The target is a DUF4397 domain-containing protein from Pseudomonadota.

Target sequence: MTQLSVSKCDNELYVIAIPVSPNGGTAAVEVLHISSGYNDPVNYSINLGSVLVPGGTYSITMMGINWGGPAAFAVNLNGTPYTFSDGSGKLGLVWNQSVNVTVNR

Starting minibinder sequence: NEFKELANAKTDKEEDKAIKKLALAIGKVVYEKNFSKDKKNKKKIIKAITKVVLRSLLREYKKYGRPSKPKRKKKYSQ

Modelled complex:
Amino acid sequence: MTQLSVSKCDNELYVIAIPVSPNGGTAAVEVLHISSGYNDPVNYSINLGSVLVPGGTYSITMMGINWGGPAAFAVNLNGTPYTFSDGSGKLGLVWNQSVNVTVNR
Amino acid sequence: NEFKELANAKTDKEEDKAIKKLALAIGKVVYEKNFSKDKKNKKKIIKAITKVVLRSLLREYKKYGRPSKPKRKKKYSQ
């Protein structure tokens, strides 16, 4: 089981999967897209095997967009935390990070 | 800046143009940071990222109106 969860999203988070092995297909897959505000509760979870090909290797690409105020994102991917925060008020795509994952059969 | 262009758009045509530019800008930045070693598939990767982002922005934006400044509830810096 390959789990992705989100505990902070201020403001907008895309998670897409881009195949890096042939048997994962050729097209990017939207794993999730959520929007939230400062201090809004976020508790979202998805099994990557439900949206991706088990056995496939993907770049899981996390993109955080800020629409105003401080930005904060927190993702746990397969037990590993990936987080970002920025208090400067920078707008737009403030965070992007990619991690290769092989989806469990 | 494509984000400012979207925030300042006043017509549906300006909004659509700004959303397309923003999605492409995101696709390019993500490619350069995370996929730049794969020059053979550069256009395909940029296109794939841009297409997903554009579809999501159009869906979100058309359903709820264009993004505005986020809610400021619970912020203490005001």

All structures and binding effects described here are computed, and none has been measured.

Trial 1 applies Asn34→Arg/Leu57→Ile to the starting binder, which serves as the reference until a variant outranks it, and predicted affinity is lower. In the reference, Asn34 hydrogen-bonds to target Asn96 and the Ser98 backbone, while binder Leu57 grazes target Glu12 and Tyr14. The variant cannot be placed reliably, and neither swap can be blamed individually.

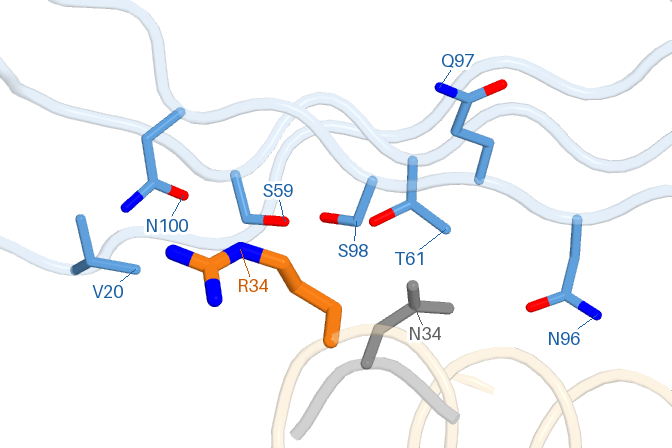
Asn34→Arg is overlaid on the reference pose near target Asn96 and Ser98, with the old side chain gray, the new one orange and target residues blue. Each close-up shows one of several predicted models, with close polar atoms joined by dashes; a bond that most other predictions lack is treated as absent in the text.

Trial 2, Ser56→Gln, is predicted to be severely damaging. Ser56, on binder helix 3, sits against target Tyr14 and His33 and hydrogen-bonds to Glu30. A longer polar side chain may fit poorly against these strands, though there is no dependable model of the complex to confirm it.

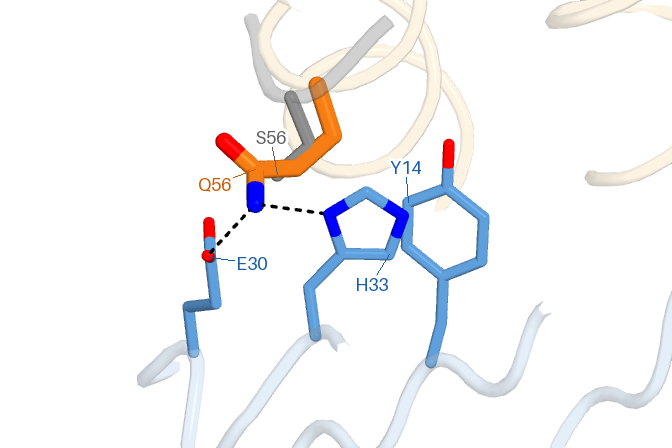
Ser56→Gln is shown beside target Tyr14, Glu30 and His33.

In trial 3, Ile26→Arg/Tyr76→Leu gives a predicted loss. Ile26, on binder helix 2, rests on target Leu93, whereas Tyr76 in the binder's tail only brushes target Tyr38. A charge at a hydrophobic contact is a plausible cost, but the swaps come together and the variant's placement is uncertain.

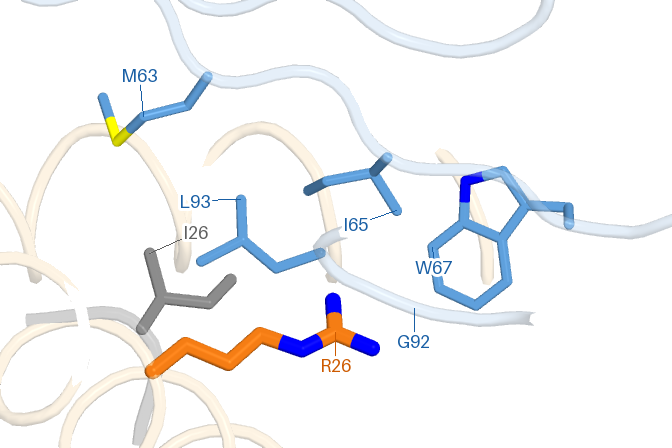
Ile26→Arg is overlaid on the reference pose near target Met63, Ile65 and Leu93.

Trial 4 makes the swap Leu57→Met, and the modelled interface improves. Where leucine hardly reaches target Glu12 and Tyr14, methionine lies against Tyr14, probably because its longer, flexible chain can meet the ring. The binder also shifts, and its Lys73 gains a salt bridge to target Asp10 and hydrogen bonds to Asn11 and the Gly68 backbone. This variant becomes the reference.

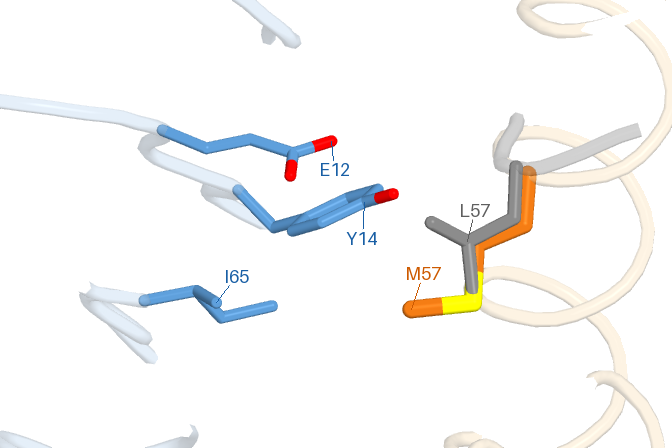
Leu57→Met is shown with target Glu12, Tyr14 and Ile65.

With Val30→Glu/Lys73→Glu in trial 5, predicted affinity is lower. Val30 touches target Met63 and Asn96; glutamate stays against Met63 and hydrogen-bonds to Asn96 and Ser98, but binder Asn34 loses its own bonds to those residues as the pose moves. The charge reversal at binder position 73 removes the salt bridge to target Asp10 and the nearby hydrogen bonds. Either swap could be responsible.

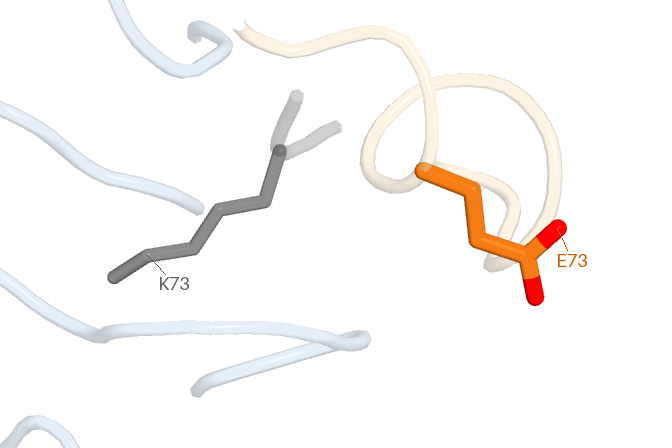
Lys73→Glu is shown with the reference binder overlaid on the new pose and no target residue near enough to draw.

Trial 6, Arg72→Ile/Lys75→Arg, is predicted to be advantageous. In the binder's tail, Arg72 has no stable partner, whereas isoleucine settles against target Asn11, Ser35, Ser36 and Trp67. Binder position 75 trades contact with target Tyr38 for a backbone-to-backbone hydrogen bond with Ser35. The new contacts seem to outweigh the polar bonds that binder Lys73 loses in the shifted pose. Both swaps are carried forward.

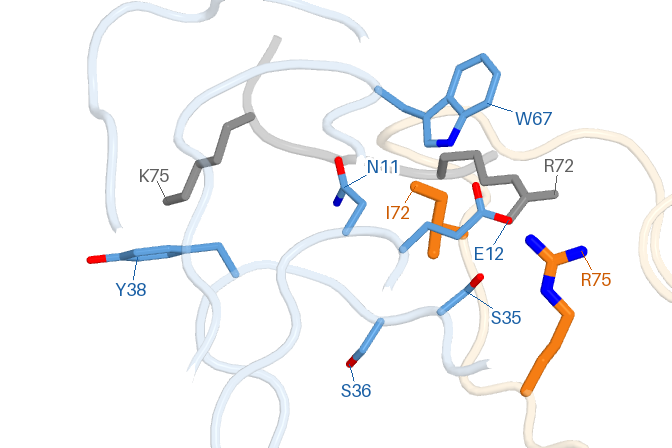
Arg72→Ile/Lys75→Arg is shown among target Asn11, Ser35, Ser36, Tyr38 and Trp67.

Asn34→Asp, in trial 7, brings a large predicted loss. Asn34 hydrogen-bonds to target Asn96 and the Ser98 backbone, and the variant has no reliable binding pose. Aspartate is nearly the same shape but is charged and lacks the amide's hydrogen-bond donor, which suggests that this site depends on the amide itself.

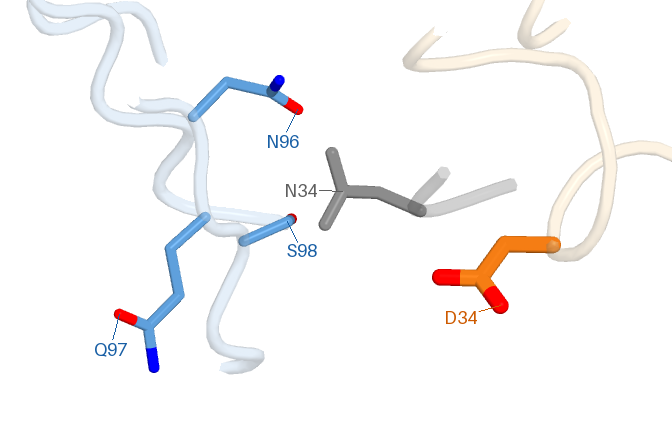
Asn34→Asp is overlaid on the reference pose beside target Asn96, Gln97 and Ser98.

Trial 8, Phe3→Ile/Lys69→Arg, is predicted to be tolerated, and the reference stays. On binder helix 1, isoleucine keeps phenylalanine's contacts with target Trp67 and Gly92 but not Ile65. Binder Arg69 gives up lysine's polar bonds, including a salt bridge to target Asp10. New contacts elsewhere, such as binder Arg66 against target Trp67, may compensate.

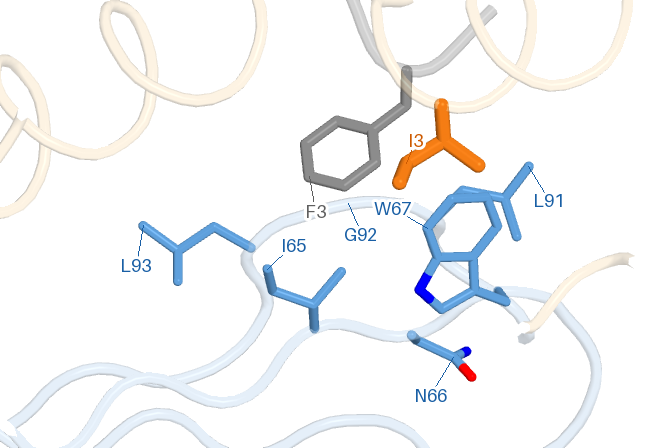
Phe3→Ile is shown with target Ile65, Trp67 and Gly92.

Trial 9 introduces Ser56→Ile/Ile72→Leu, and predicted affinity is higher. Ile56 exchanges serine's hydrogen bond to target His33 for packing across Tyr14, Glu30 and His33. Binder Leu72 lacks its predecessor's close contacts and only skims target Trp67 and Gly68, while in the adjusted pose binder Tyr61 gains a hydrogen bond to target Tyr14. Given the glutamine result, position 56 may prefer compact hydrophobic bulk, although Ile56 is not tested alone. Both swaps enter the reference.

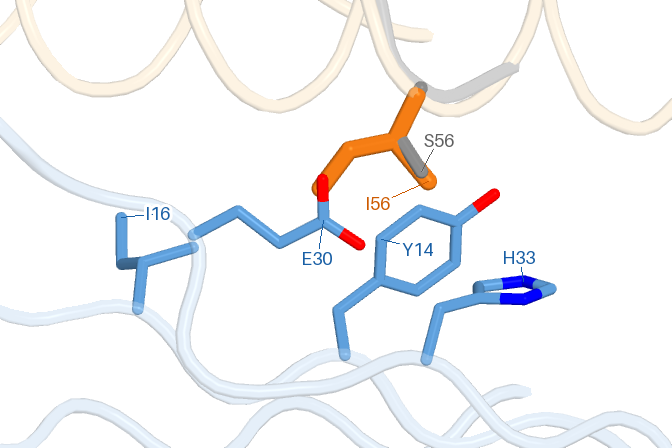
Ser56→Ile is shown with target Tyr14, Ile16, Glu30 and His33.

In trial 10, with Phe35→Gln/Arg75→Leu, the modelled interface deteriorates. Phe35, in the loop after binder helix 2, covers target Ile18, Ser59 and Ser98, a patch that polar glutamine scarcely reaches. Binder Arg75, which in this reference pairs with target Asp10 and leans on Tyr38, gives way to a leucine with no lasting contact. Both changes may contribute.

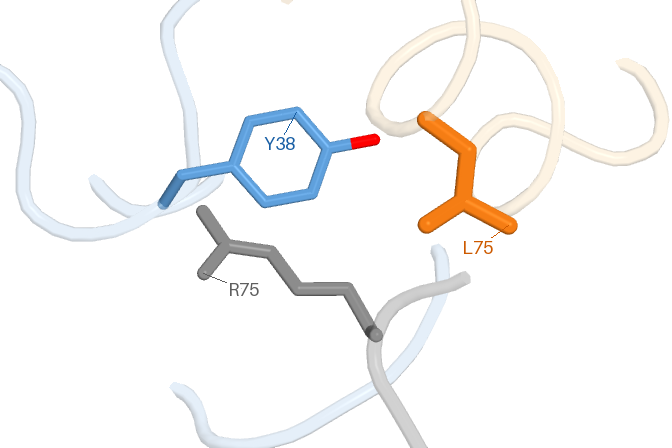
Arg75→Leu is shown near target Tyr38, with the reference binder overlaid on the new pose.

Val52→Met yields a predicted gain in trial 11. On binder helix 3, methionine retains valine's contacts with target Ile16, Ala28 and Glu30 and adds Val29, so its extra reach appears to cover the strand surface better. Elsewhere, binder Phe3 picks up target Leu91, and binder Tyr61 and Arg66 meet target Trp67. Met52 joins the reference.

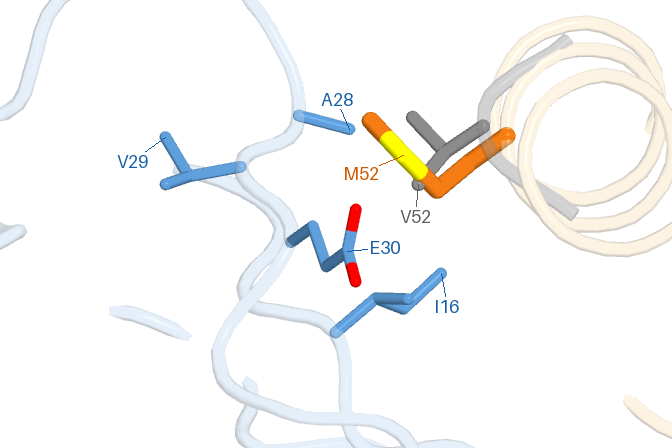
Val52→Met is shown with target Ile16, Ala28, Val29 and Glu30.

Trial 12 makes Lys33→Leu, and predicted affinity is much lower. Leucine on binder helix 2 still touches target Asn96 but cannot reproduce lysine's hydrogen bond to its backbone. Neighbouring binder residues Asn34 and Phe35 also lose some packing. Contact alone seems insufficient here, and the lysine's bond probably anchors this end of the helix.

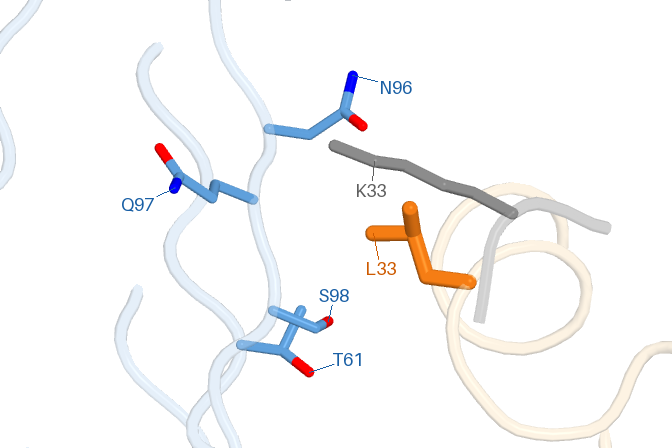
Lys33→Leu is shown near target Asn96, Gln97 and Ser98, with the reference binder overlaid on the new pose.

Lys33→Glu/Tyr61→Arg, in trial 13, is predicted to be highly damaging. Glu33 hydrogen-bonds to target Asn96, but the bond to its backbone is gone. Binder Arg61 finds no consistent partner, whereas tyrosine bonds to target Glu12 and Tyr14 and rests on Trp67. Replacing Lys33 is already costly in trial 12, so the share due to Tyr61 is unknown.

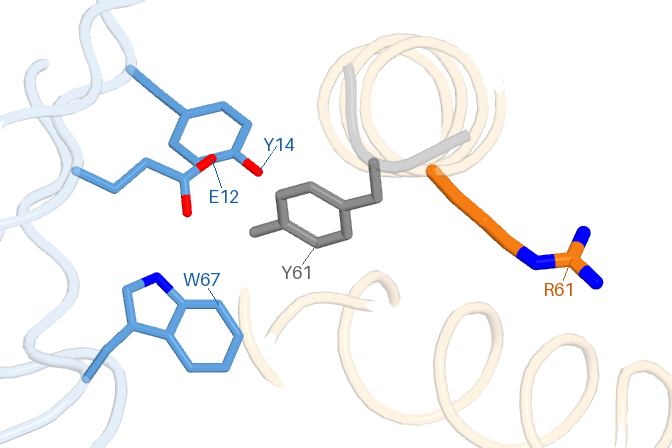
Tyr61→Arg is shown with target Glu12, Tyr14 and Trp67.

Trial 14 combines Phe3→Leu/Asn34→Ser for a predicted loss. Leu3 holds on to target Trp67, Leu91 and Gly92 but misses Ile65. Binder Ser34 bonds to target Asn96 without reaching the Ser98 backbone, and binder Lys33 loses its backbone bond as the pose changes. Trials 7 and 8 make position 34 the likelier cause, though this pair does not isolate it.

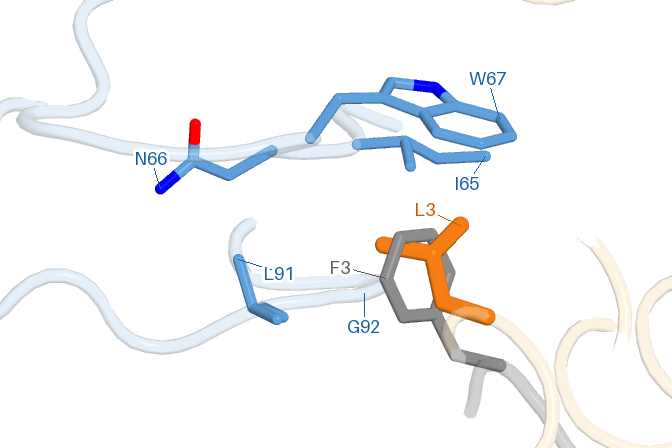
Phe3→Leu is shown with target Ile65, Trp67, Leu91 and Gly92.

With Arg59→Ser in trial 15, the modelled interface deteriorates sharply. Arg59, on binder helix 3, forms a salt bridge with target Glu30, while the short, neutral serine makes no stable contact. The binder repositions and its Arg55 pairs with Glu30 instead, apparently an inadequate substitute, as binder Tyr61 and Arg66 each lose an interaction.

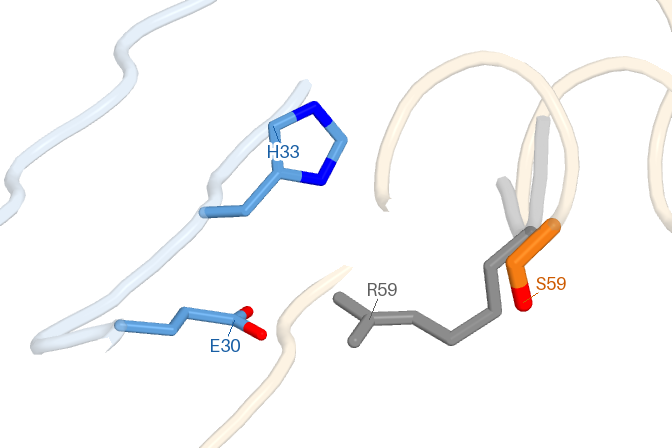
Arg59→Ser is shown beside target Glu30 and His33.

Trial 16, Arg75→Lys, leaves predicted affinity about the same, and Arg75 is retained. Arginine now only grazes target Tyr38, and lysine similarly brushes target Ile34 and Ser35. Exchanging positive side chains at so loose a contact plausibly matters little.

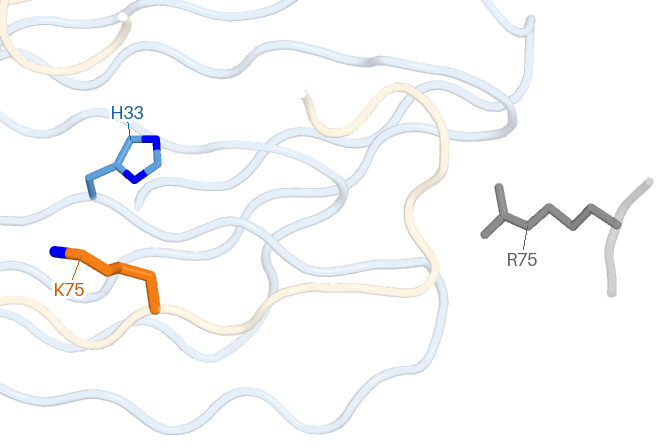
Arg75→Lys is shown near target His33, with the reference binder overlaid on the new pose.

In trial 17, Phe35→Tyr/Arg66→Phe is predicted to be damaging. Tyr35 hydrogen-bonds to target Ser59, Thr61 and Ser98 but leaves Ile18 as the binder moves. Binder Phe66 lies on target Trp67, as arginine does. The added hydrogen bonds may not repay the lost hydrophobic contact, though the swap at position 66 could also be the cause.

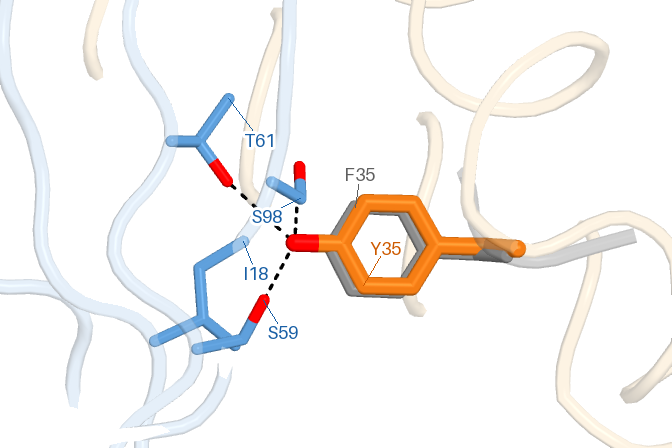
Phe35→Tyr is shown with target Ile18, Ser59, Thr61 and Ser98.

Trial 18, Phe35→Met, is predicted to be tolerated and does not displace the reference. In a shifted pose, methionine only lightly touches target Ile18, Ser59, Thr61 and Ser98, where phenylalanine sits more closely. The contacts do not explain the unchanged outcome, though remaining nonpolar may help.

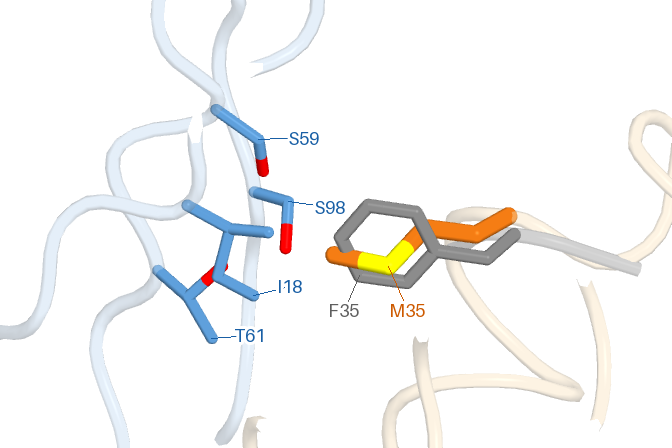
Phe35→Met is shown with target Ile18, Ser59, Thr61 and Ser98.

The best design overall is the variant from trial 11, with predicted affinity much higher than that of the starting binder. It carries Val52→Met/Ser56→Ile/Leu57→Met/Arg72→Leu/Lys75→Arg.

Final sequence: NEFKELANAKTDKEEDKAIKKLALAIGKVVYEKNFSKDKKNKKKIIKAITKMVLRIMLREYKKYGRPSKPKLKKRYSQ

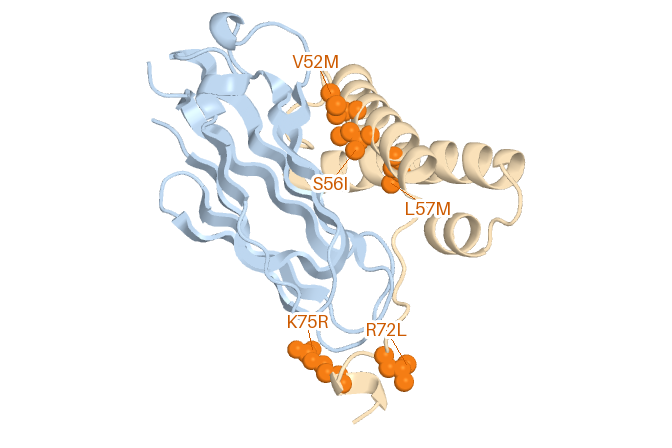
The final complex is shown with the target pale blue, the binder pale orange and side chains that differ from the start as orange spheres.

Against this target, the predictions favor a hydrophobic face on binder helix 3, with Met52, Ile56 and Met57 covering the strands around target Tyr14, Ile16 and His33. They also favor specific polar partners: binder Lys33 for the backbone of target Asn96, binder Asn34 for target Asn96 and Ser98, and binder Arg59 for target Glu30. Leucine, aspartate and serine at these respective positions each bring a large predicted loss, as does glutamine at position 56.

Evidence mostly from paired swaps more tentatively favors nonpolar side chains at binder positions 26, 30 and 35, and tyrosine at 61 beside target Glu12 and Tyr14. Binder position 3 appears to accept phenylalanine or isoleucine against target Trp67, and the tail's contacts vary too much between poses to give a firm rule. Trading hydrophobic packing for extra hydrogen bonds is not rewarded in these models, and giving up the existing bonds to the target's backbone at Asn96 and Ser98 is best avoided.